# Minibinder variants against Helicobacter HypA

The binder covered two neighbouring surfaces of the hydrogenase maturation factor HypA from Helicobacter. Its extended segment paired with a strand near the target's C-terminus, while its helices lay across the target's N-terminal helix and an adjoining helical patch. All structures and binding effects described here were computed, and none were measured.

Target sequence: MHEYSIVASLIQMCESHAKEHNAASIAKVCIAVGERSGVDSALVKSAFETFRLDSPLCQNTILEIQSQSVELECRDCGHYFQAQNLTYSTCPQCQSHNVIIAKGKELHLLSLELDIQS

Starting binder, 73 residues: QINDNGEPRLRVDINEPVSEPNMRAALKSFYEQQLRRAGGLSPAEIDRIAAERADAFMRRIAREKGPEYVANQ

Predicted starting complex, target first:
């Protein structure tokens, strides 16, 4: 996972949404980093501080980073659950071994705070 | 809400994944968008300058993080 390329994409997404709302600037960007994403949050923040200076909308933007815990989904019965320990191979509802990671593998743009020209 | 300059502030919930196919493409796309916002450049100039900036950034990252970081896609 290349944190610099992720941040470049993140700022593009933020600017596109800001344009849709005719924002004067972006005050805050809130993201979630999945625990299994392979993303280094400190490097994301460092890359954001570098790239935001090249964006007219992000000159003074605060980046807020939240962690997204792993959430599992049973592919056989659709049950969603969290694991409290490192062993979570079986669905607690139907005992299926067909379980996937539903959340915690990605980085998400959660929200923006925009300063609006009125 | 009102910001520190008395201007309206709006919170927008997005909830979208952030993904990118590779580092150079992401950097080039980023610089293209910045150059379009600035205005005054032709599409050909934007393409050329964005590519140059992406390549320069890639060289900087390779110097700072080592060539393996850039090559391990």
């Amino acid at each position: 996972m290349h944190e610099y390329s992720i941040v470049a994409s993140l700022i593009q997404m933020c600017e596109s949404h800001a344009k849709e709302h005719n924002a004067a600037s972006i005050a805050k960007v809130c993201i979630a980093v999945g625990e299994r994403s392979g993303v280094d949050s400190a490097l994301v923040k460092s890359a954001f501080e570098t790239f935001r200076l090249d964006s007219p909308l992000c000159q003074n933007t605060i980046l807020e980073i939240q962690s997204q815990s792993v959430e599992l989904e049973c592919r056989d019965c659709g049950h969603y659950f969290q694991a409290q320990n490192l062993t979570y191979s079986t669905c607690p509802q139907c005992q299926s071994h067909n379980v996937i990671i539903a959340k915690g593998k990605e980085l998400h743009l959660l929200s923006l705070e925009l300063d609006i020209q009125s | 809400q009102i910001n520190d300059n008395g201007e309206p502030r709006l919170r927008v919930d997005i909830n979208e994944p952030v993904s990118e196919p590779n580092m150079r493409a992401a950097l080039k796309s980023f610089y293209e968008q910045q150059l379009r916002r600035a205005g005054g450049l032709s599409p050909a100039e934007i393409d050329r300058i964005a590519a140059e900036r992406a390549d320069a950034f890639m060289r900087r990252i390779a110097r700072e993080k080592g060539p393996e970081y850039v090559a391990n896609q």

Each step mutated the running best and was compared with it. Mutation positions always refer to the binder.

## 1. E to G at position 20

Changing E to G at position 20 left predicted binding about the same. This loop residue had only grazed target S5, and glycine stayed at the fringe of target S5, I6 and S9. The starting design remained the running best.

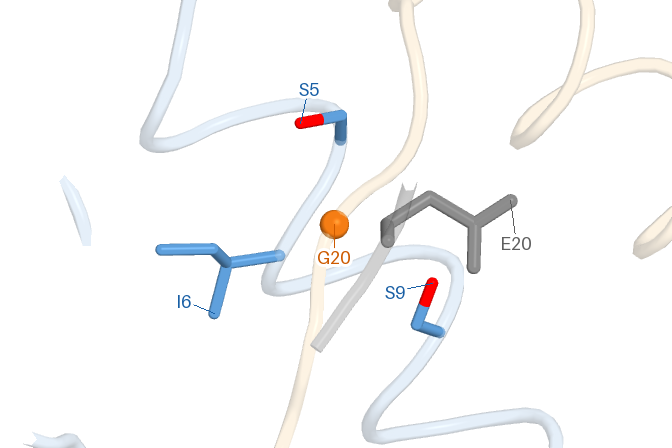
E to G at position 20 near target S5, I6 and S9, with the old side chain gray, the new residue orange and target residues blue. Each close-up shows one of several predicted models, with close polar atoms joined by dashes; the text follows the consensus of the predictions, so the two can differ.

## 2. R to Y at position 9, F to M at position 57

R to Y at position 9 with F to M at position 57 gave a predicted gain, and both were carried forward. In the first strand, tyrosine gave up arginine's salt bridges to target E113 and D115 and made only glancing contact. In the second helix, methionine kept phenylalanine's contact with target F51 but not Y4. Its flexible chain may have fitted better, although neither mutation was tested alone.

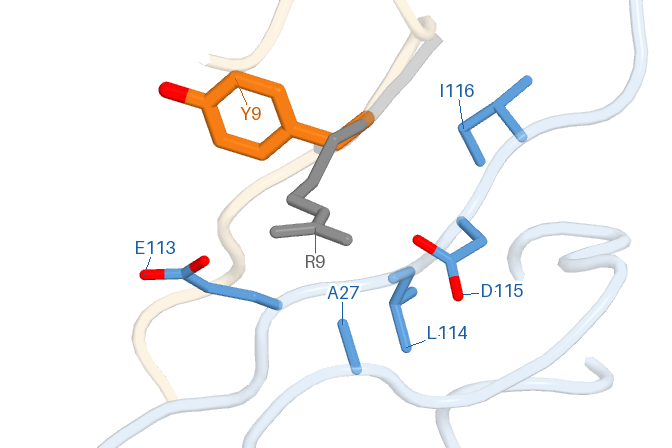
R to Y at position 9, with target A27, E113 and D115.

## 3. V to F at position 18, S to L at position 19

A large predicted loss followed V to F at position 18 with S to L at position 19. Binder V18 had nestled among target I6, S9, L10, M13 and L107, while its loop neighbour S19 hardly reached the target. The variant could not be placed reliably, so overcrowding by phenylalanine was only a plausible explanation.

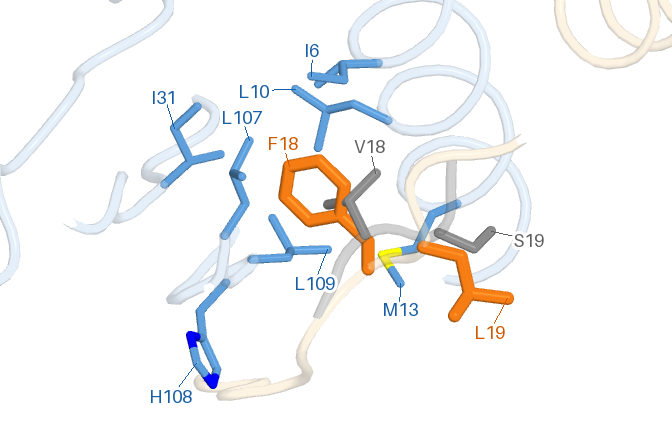
V to F at position 18 and S to L at position 19, with target I6, L10, M13 and L107.

## 4. Y to V at position 9, Y to F at position 31

Y to V at position 9 and Y to F at position 31 produced a predicted loss. Valine rested against target L114, and the ring at position 31, in the first helix, skimmed target D54 with or without its hydroxyl. These contacts did not explain the result.

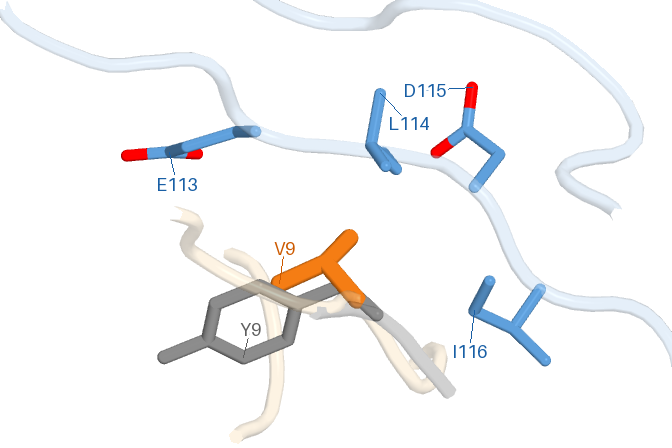
Y to V at position 9, beside target E113 through I116.

## 5. E to G at position 20, K to V at position 65

Pairing E to G at position 20 with K to V at position 65 brought a predicted gain and a new running best. Glycine shed glutamate's packing against target M1 and I6 and its hydrogen bond to the target H2 backbone, while the backbone of binder P21 gained one to target S5. Valine in the second helix met target Y4, as lysine had. Since glycine alone had been neutral, an uncharged partner for that ring may have helped, but the background had also changed since step 1.

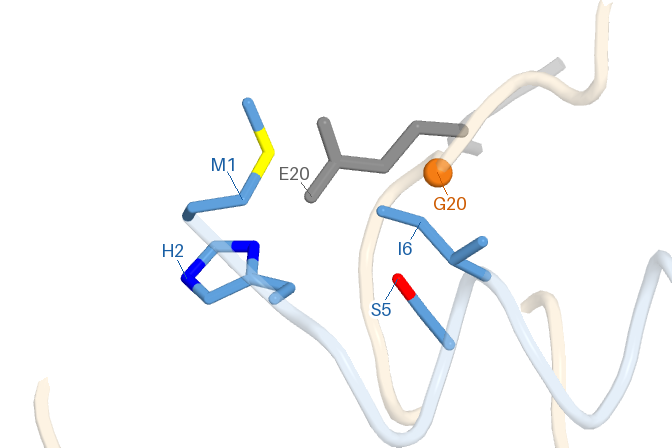
E to G at position 20, with target M1, H2, S5 and I6.

## 6. N to R at position 15, M to F at position 57

N to R at position 15 with M to F at position 57 caused a large predicted loss. Arginine preserved the second strand's backbone bonds to target L109 and L110. Phenylalanine added target Y4 to methionine's contacts with T50 and F51, but binder F30 and Y31 lost packing against target Q12 and D54, respectively. The ring may have displaced the first helix, consistent with step 2, though arginine could have contributed.

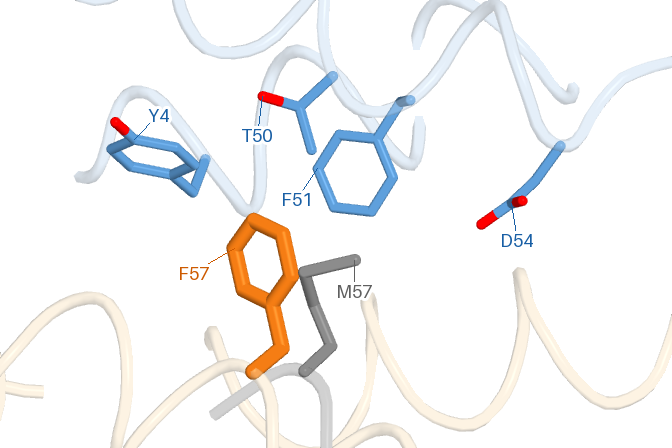
M to F at position 57, among target Y4, T50, F51 and D54.

## 7. D to V at position 13, Q to S at position 33

Predicted binding held steady with D to V at position 13 and Q to S at position 33. Strand position 13 stayed marginal to target L110 and S111. In the first helix, serine still touched target Q12 but lacked glutamine's hydrogen bonds to target E15 and the Q12 backbone, suggesting these were dispensable.

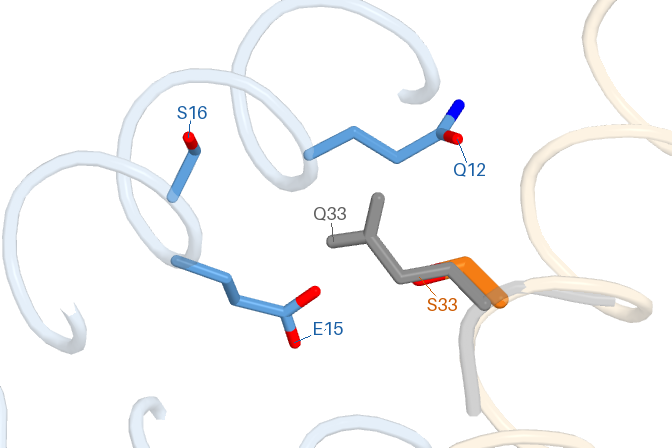
Q to S at position 33, with target Q12, E15 and S16.

## 8. P to S at position 17

P to S at position 17 made no appreciable difference to the prediction. Both residues lay against target H108 from the second strand, so that contact apparently did not require proline's ring.

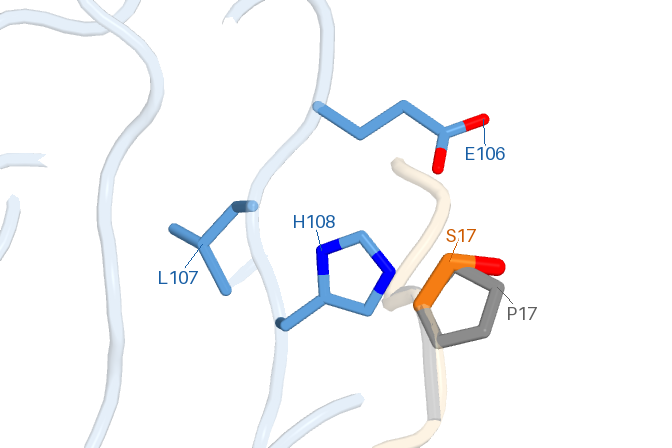
P to S at position 17, beside target E106, L107 and H108.

## 9. Q to G at position 34

Neither a predicted gain nor a loss came from Q to G at position 34. This first-helix position lost its hydrogen bond to target E15, while binder S29 and Q33 gained bonds to target Q12. Those may have compensated, or the original bond may have been worth little in competition with water.

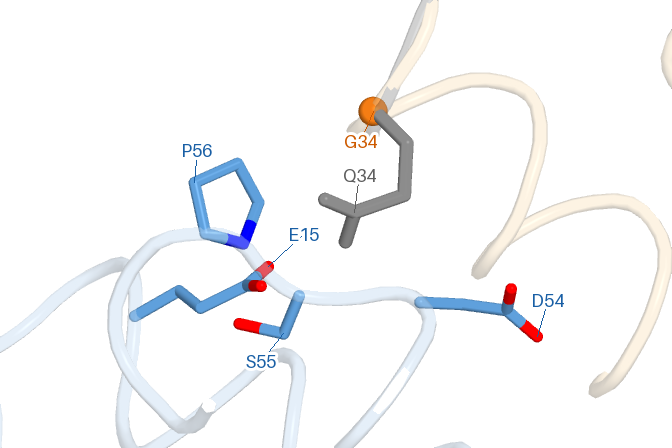
Q to G at position 34, with target E15, D54 and S55.

## 10. A to R at position 26

Mutating A to R at position 26 led to a predicted loss. From the first helix, alanine had touched only target S5, whereas arginine also reached A8 and S9 and hydrogen-bonded to S9 and Q12. However, binder M23 lost target H2 and Y4, and binder S29 lost its bond to target Q12. The long side chain may have gained contacts at its neighbours' expense.

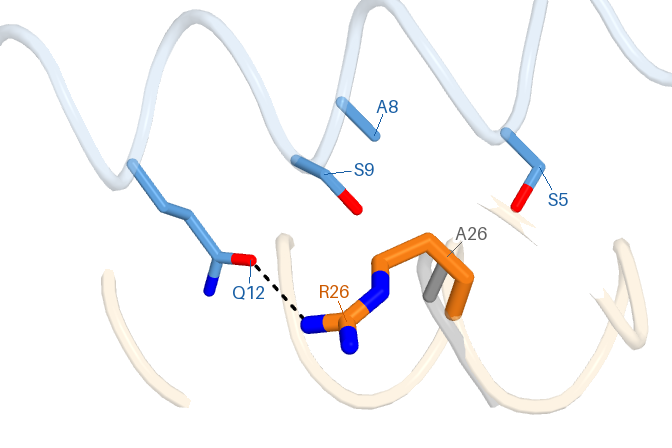
A to R at position 26, with target S5, A8, S9 and Q12.

## 11. M to S at position 57

M to S at position 57 resulted in a large predicted loss. Methionine had covered target T50 and F51, whereas serine made no lasting contact. This single mutation suggested that the patch needed a nonpolar side chain long enough to reach it.

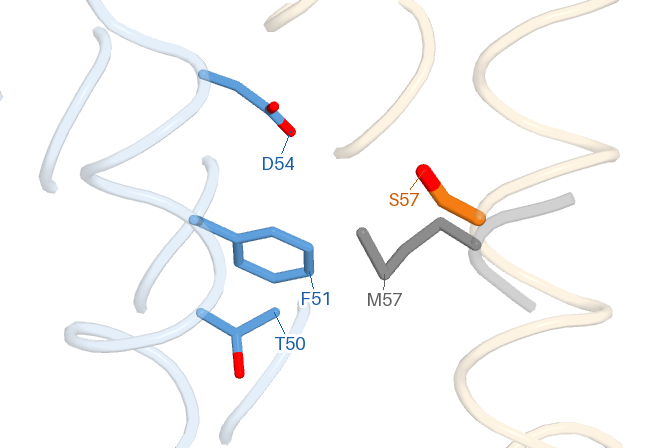
M to S at position 57, near target T50, F51 and D54.

## 12. A to T at position 26

Mutating A to T at position 26 yielded a predicted gain, and threonine joined the running best. Like alanine, it sat against target S5. The backbone hydrogen bond to that serine shifted from binder P21 to G20, and binder Q33 gained a bond to target Q12. Modest extra bulk may have suited this close approach of helices better than arginine's length.

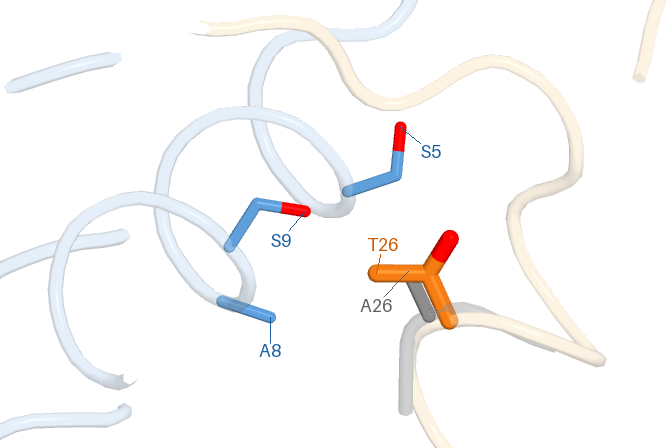
A to T at position 26, with target S5, A8 and S9.

## 13. N to D at position 15, E to A at position 16

N to D at position 15 with E to A at position 16 left the prediction essentially level. Aspartate added a hydrogen bond to target H108, and alanine gave up glutamate's contact with target M13. Backbone pairing with target L109 and L110 survived and probably mattered more than either change.

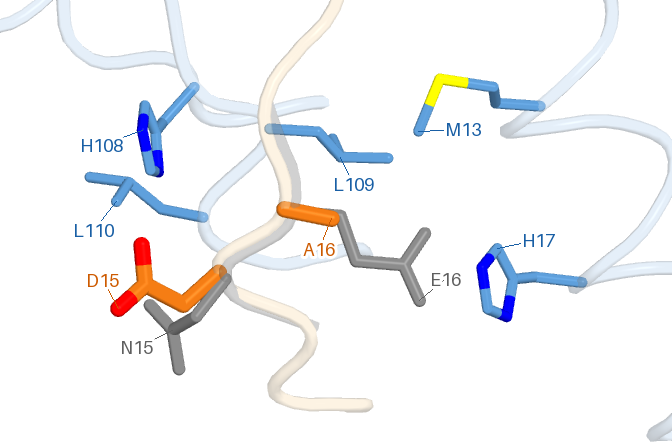
N to D at position 15 and E to A at position 16, with target M13, H108, L109 and L110.

## 14. Y to R at position 69

For Y to R at position 69, the predicted loss was large. Tyrosine in the third helix had leaned on target Y4 and hydrogen-bonded to target E3 and the backbone of both residues. Arginine touched only target M1, and binder V65 also lost target Y4. A positive charge was apparently no substitute for the ring and hydroxyl, even near a glutamate.

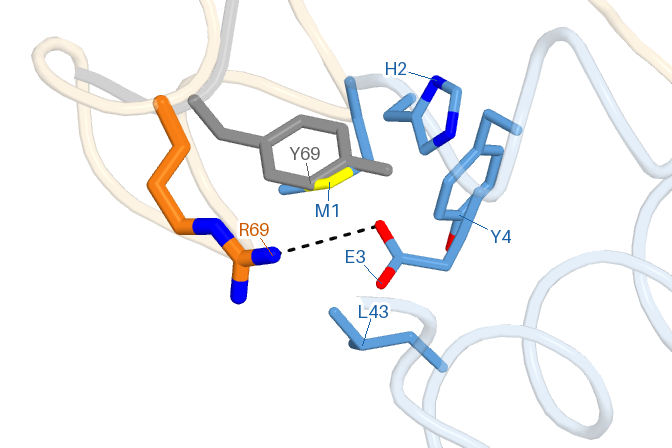
Y to R at position 69, with target M1 through Y4 and L43.

## 15. R to K at position 60

R to K at position 60 was predicted to be neutral. The exchange preserved the charge at a second-helix site where either residue only brushed target T50.

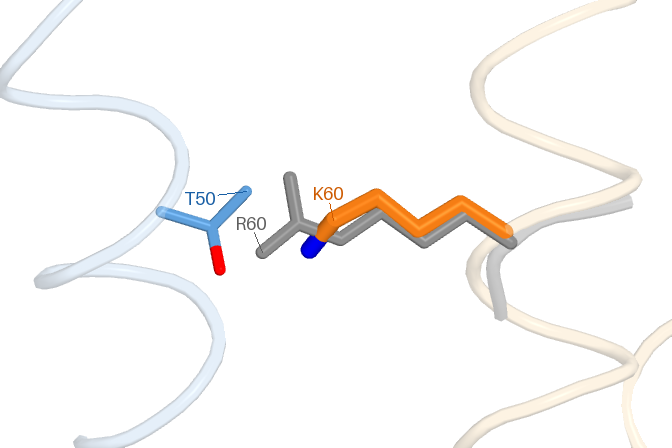
R to K at position 60, near target T50.

## 16. R to N at position 11, V to A at position 18

Together, R to N at position 11 and V to A at position 18 gave a predicted loss. Asparagine largely withdrew from target E113, where arginine had rested. Alanine kept the backbone bond to target L107 and contact with L10 and M13, but lost I6, S9 and L109. Binder Y69 also lost its hydrogen bonds to the target. An underfilled hydrophobic pocket was a likely cause, though the mutations were not separated.

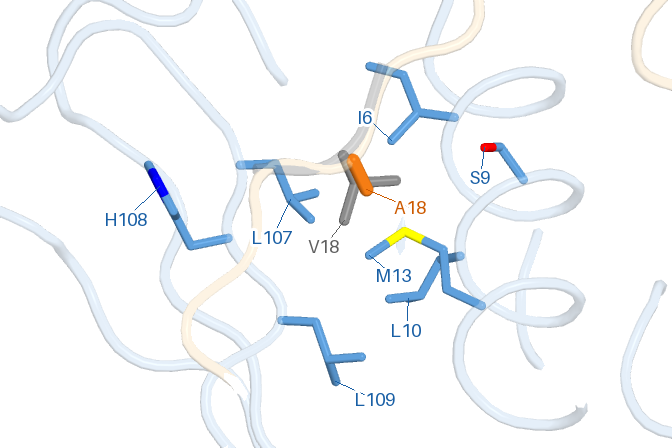
V to A at position 18, among target I6, L10, M13, L107 and L109.

## 17. D to Y at position 13, E to S at position 16

The prediction scarcely moved with D to Y at position 13 and E to S at position 16. Tyrosine made fuller contact with target S111, while serine lost target M13 but retained the backbone bond to target L109. As in steps 7 and 13, these strand positions seemed tolerant.

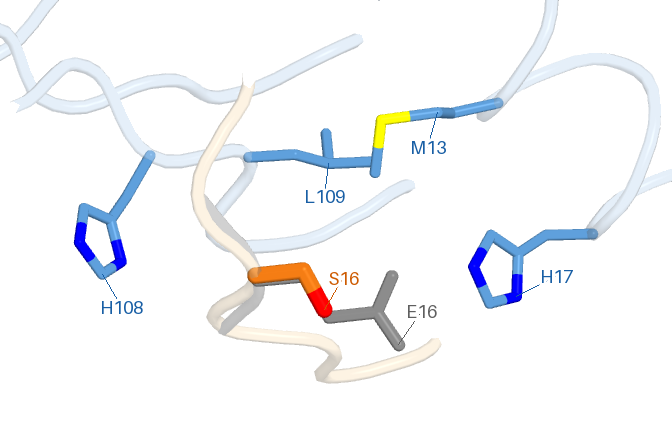
E to S at position 16, with target M13, H17 and L109.

## 18. L to I at position 27

L to I at position 27 produced a predicted gain and was kept. Both isomers contacted target F51 from the first helix. Neighbouring binder T26 traded packing against target S5 for a hydrogen bond to it and settled against target A8 and S9. Branching nearer the backbone may have adjusted how the helix sat.

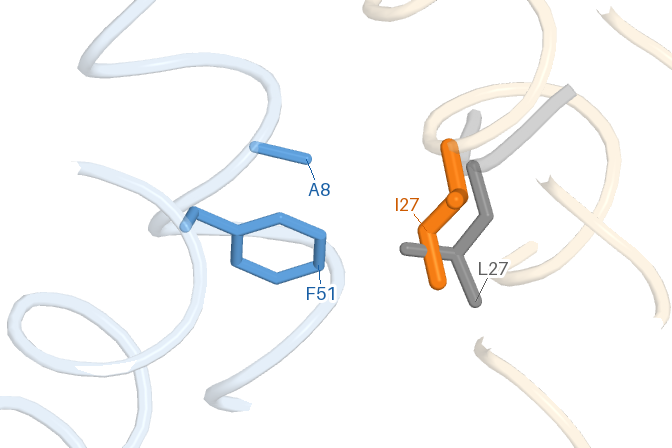
L to I at position 27, with target A8 and F51.

## The final design and what HypA wants from a binder

The step 18 design was the best overall, with a large predicted gain over the start and a confidently modelled interface. It carried Y9, G20, T26, I27, M57 and V65.

Final binder: QINDNGEPYLRVDINEPVSGPNMRATIKSFYEQQLRRAGGLSPAEIDRIAAERADAMMRRIAREVGPEYVANQ

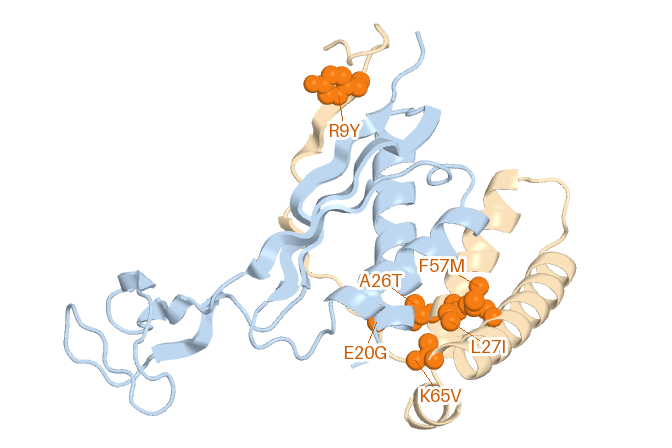
The final complex, with the target pale blue, the binder pale orange and side chains that differ from the start as orange spheres.

The predictions favored a binder that paired its backbone with the target from L107 to I116, with nonpolar binder L10, V12 and I14 packed alongside. Valine suited the pocket at binder position 18, where both larger and smaller replacements lost ground in paired mutations.

On the helical surface, they favored binder I27 and flexible, nonpolar M57 against target F51, beside the unvaried binder F30. They also favored compact T26 against the target's first helix and aromatic, hydrogen-bonding Y69 at target E3 and Y4. Binder Y9, G20 and V65 gained only in combination, while positions 13, 16, 17, 33, 34 and 60 tolerated the mutations tried.

The predictions argued against arginine at binder positions 26 and 69, against serine and possibly phenylalanine at 57, and against adding contacts that disturbed neighbouring packing.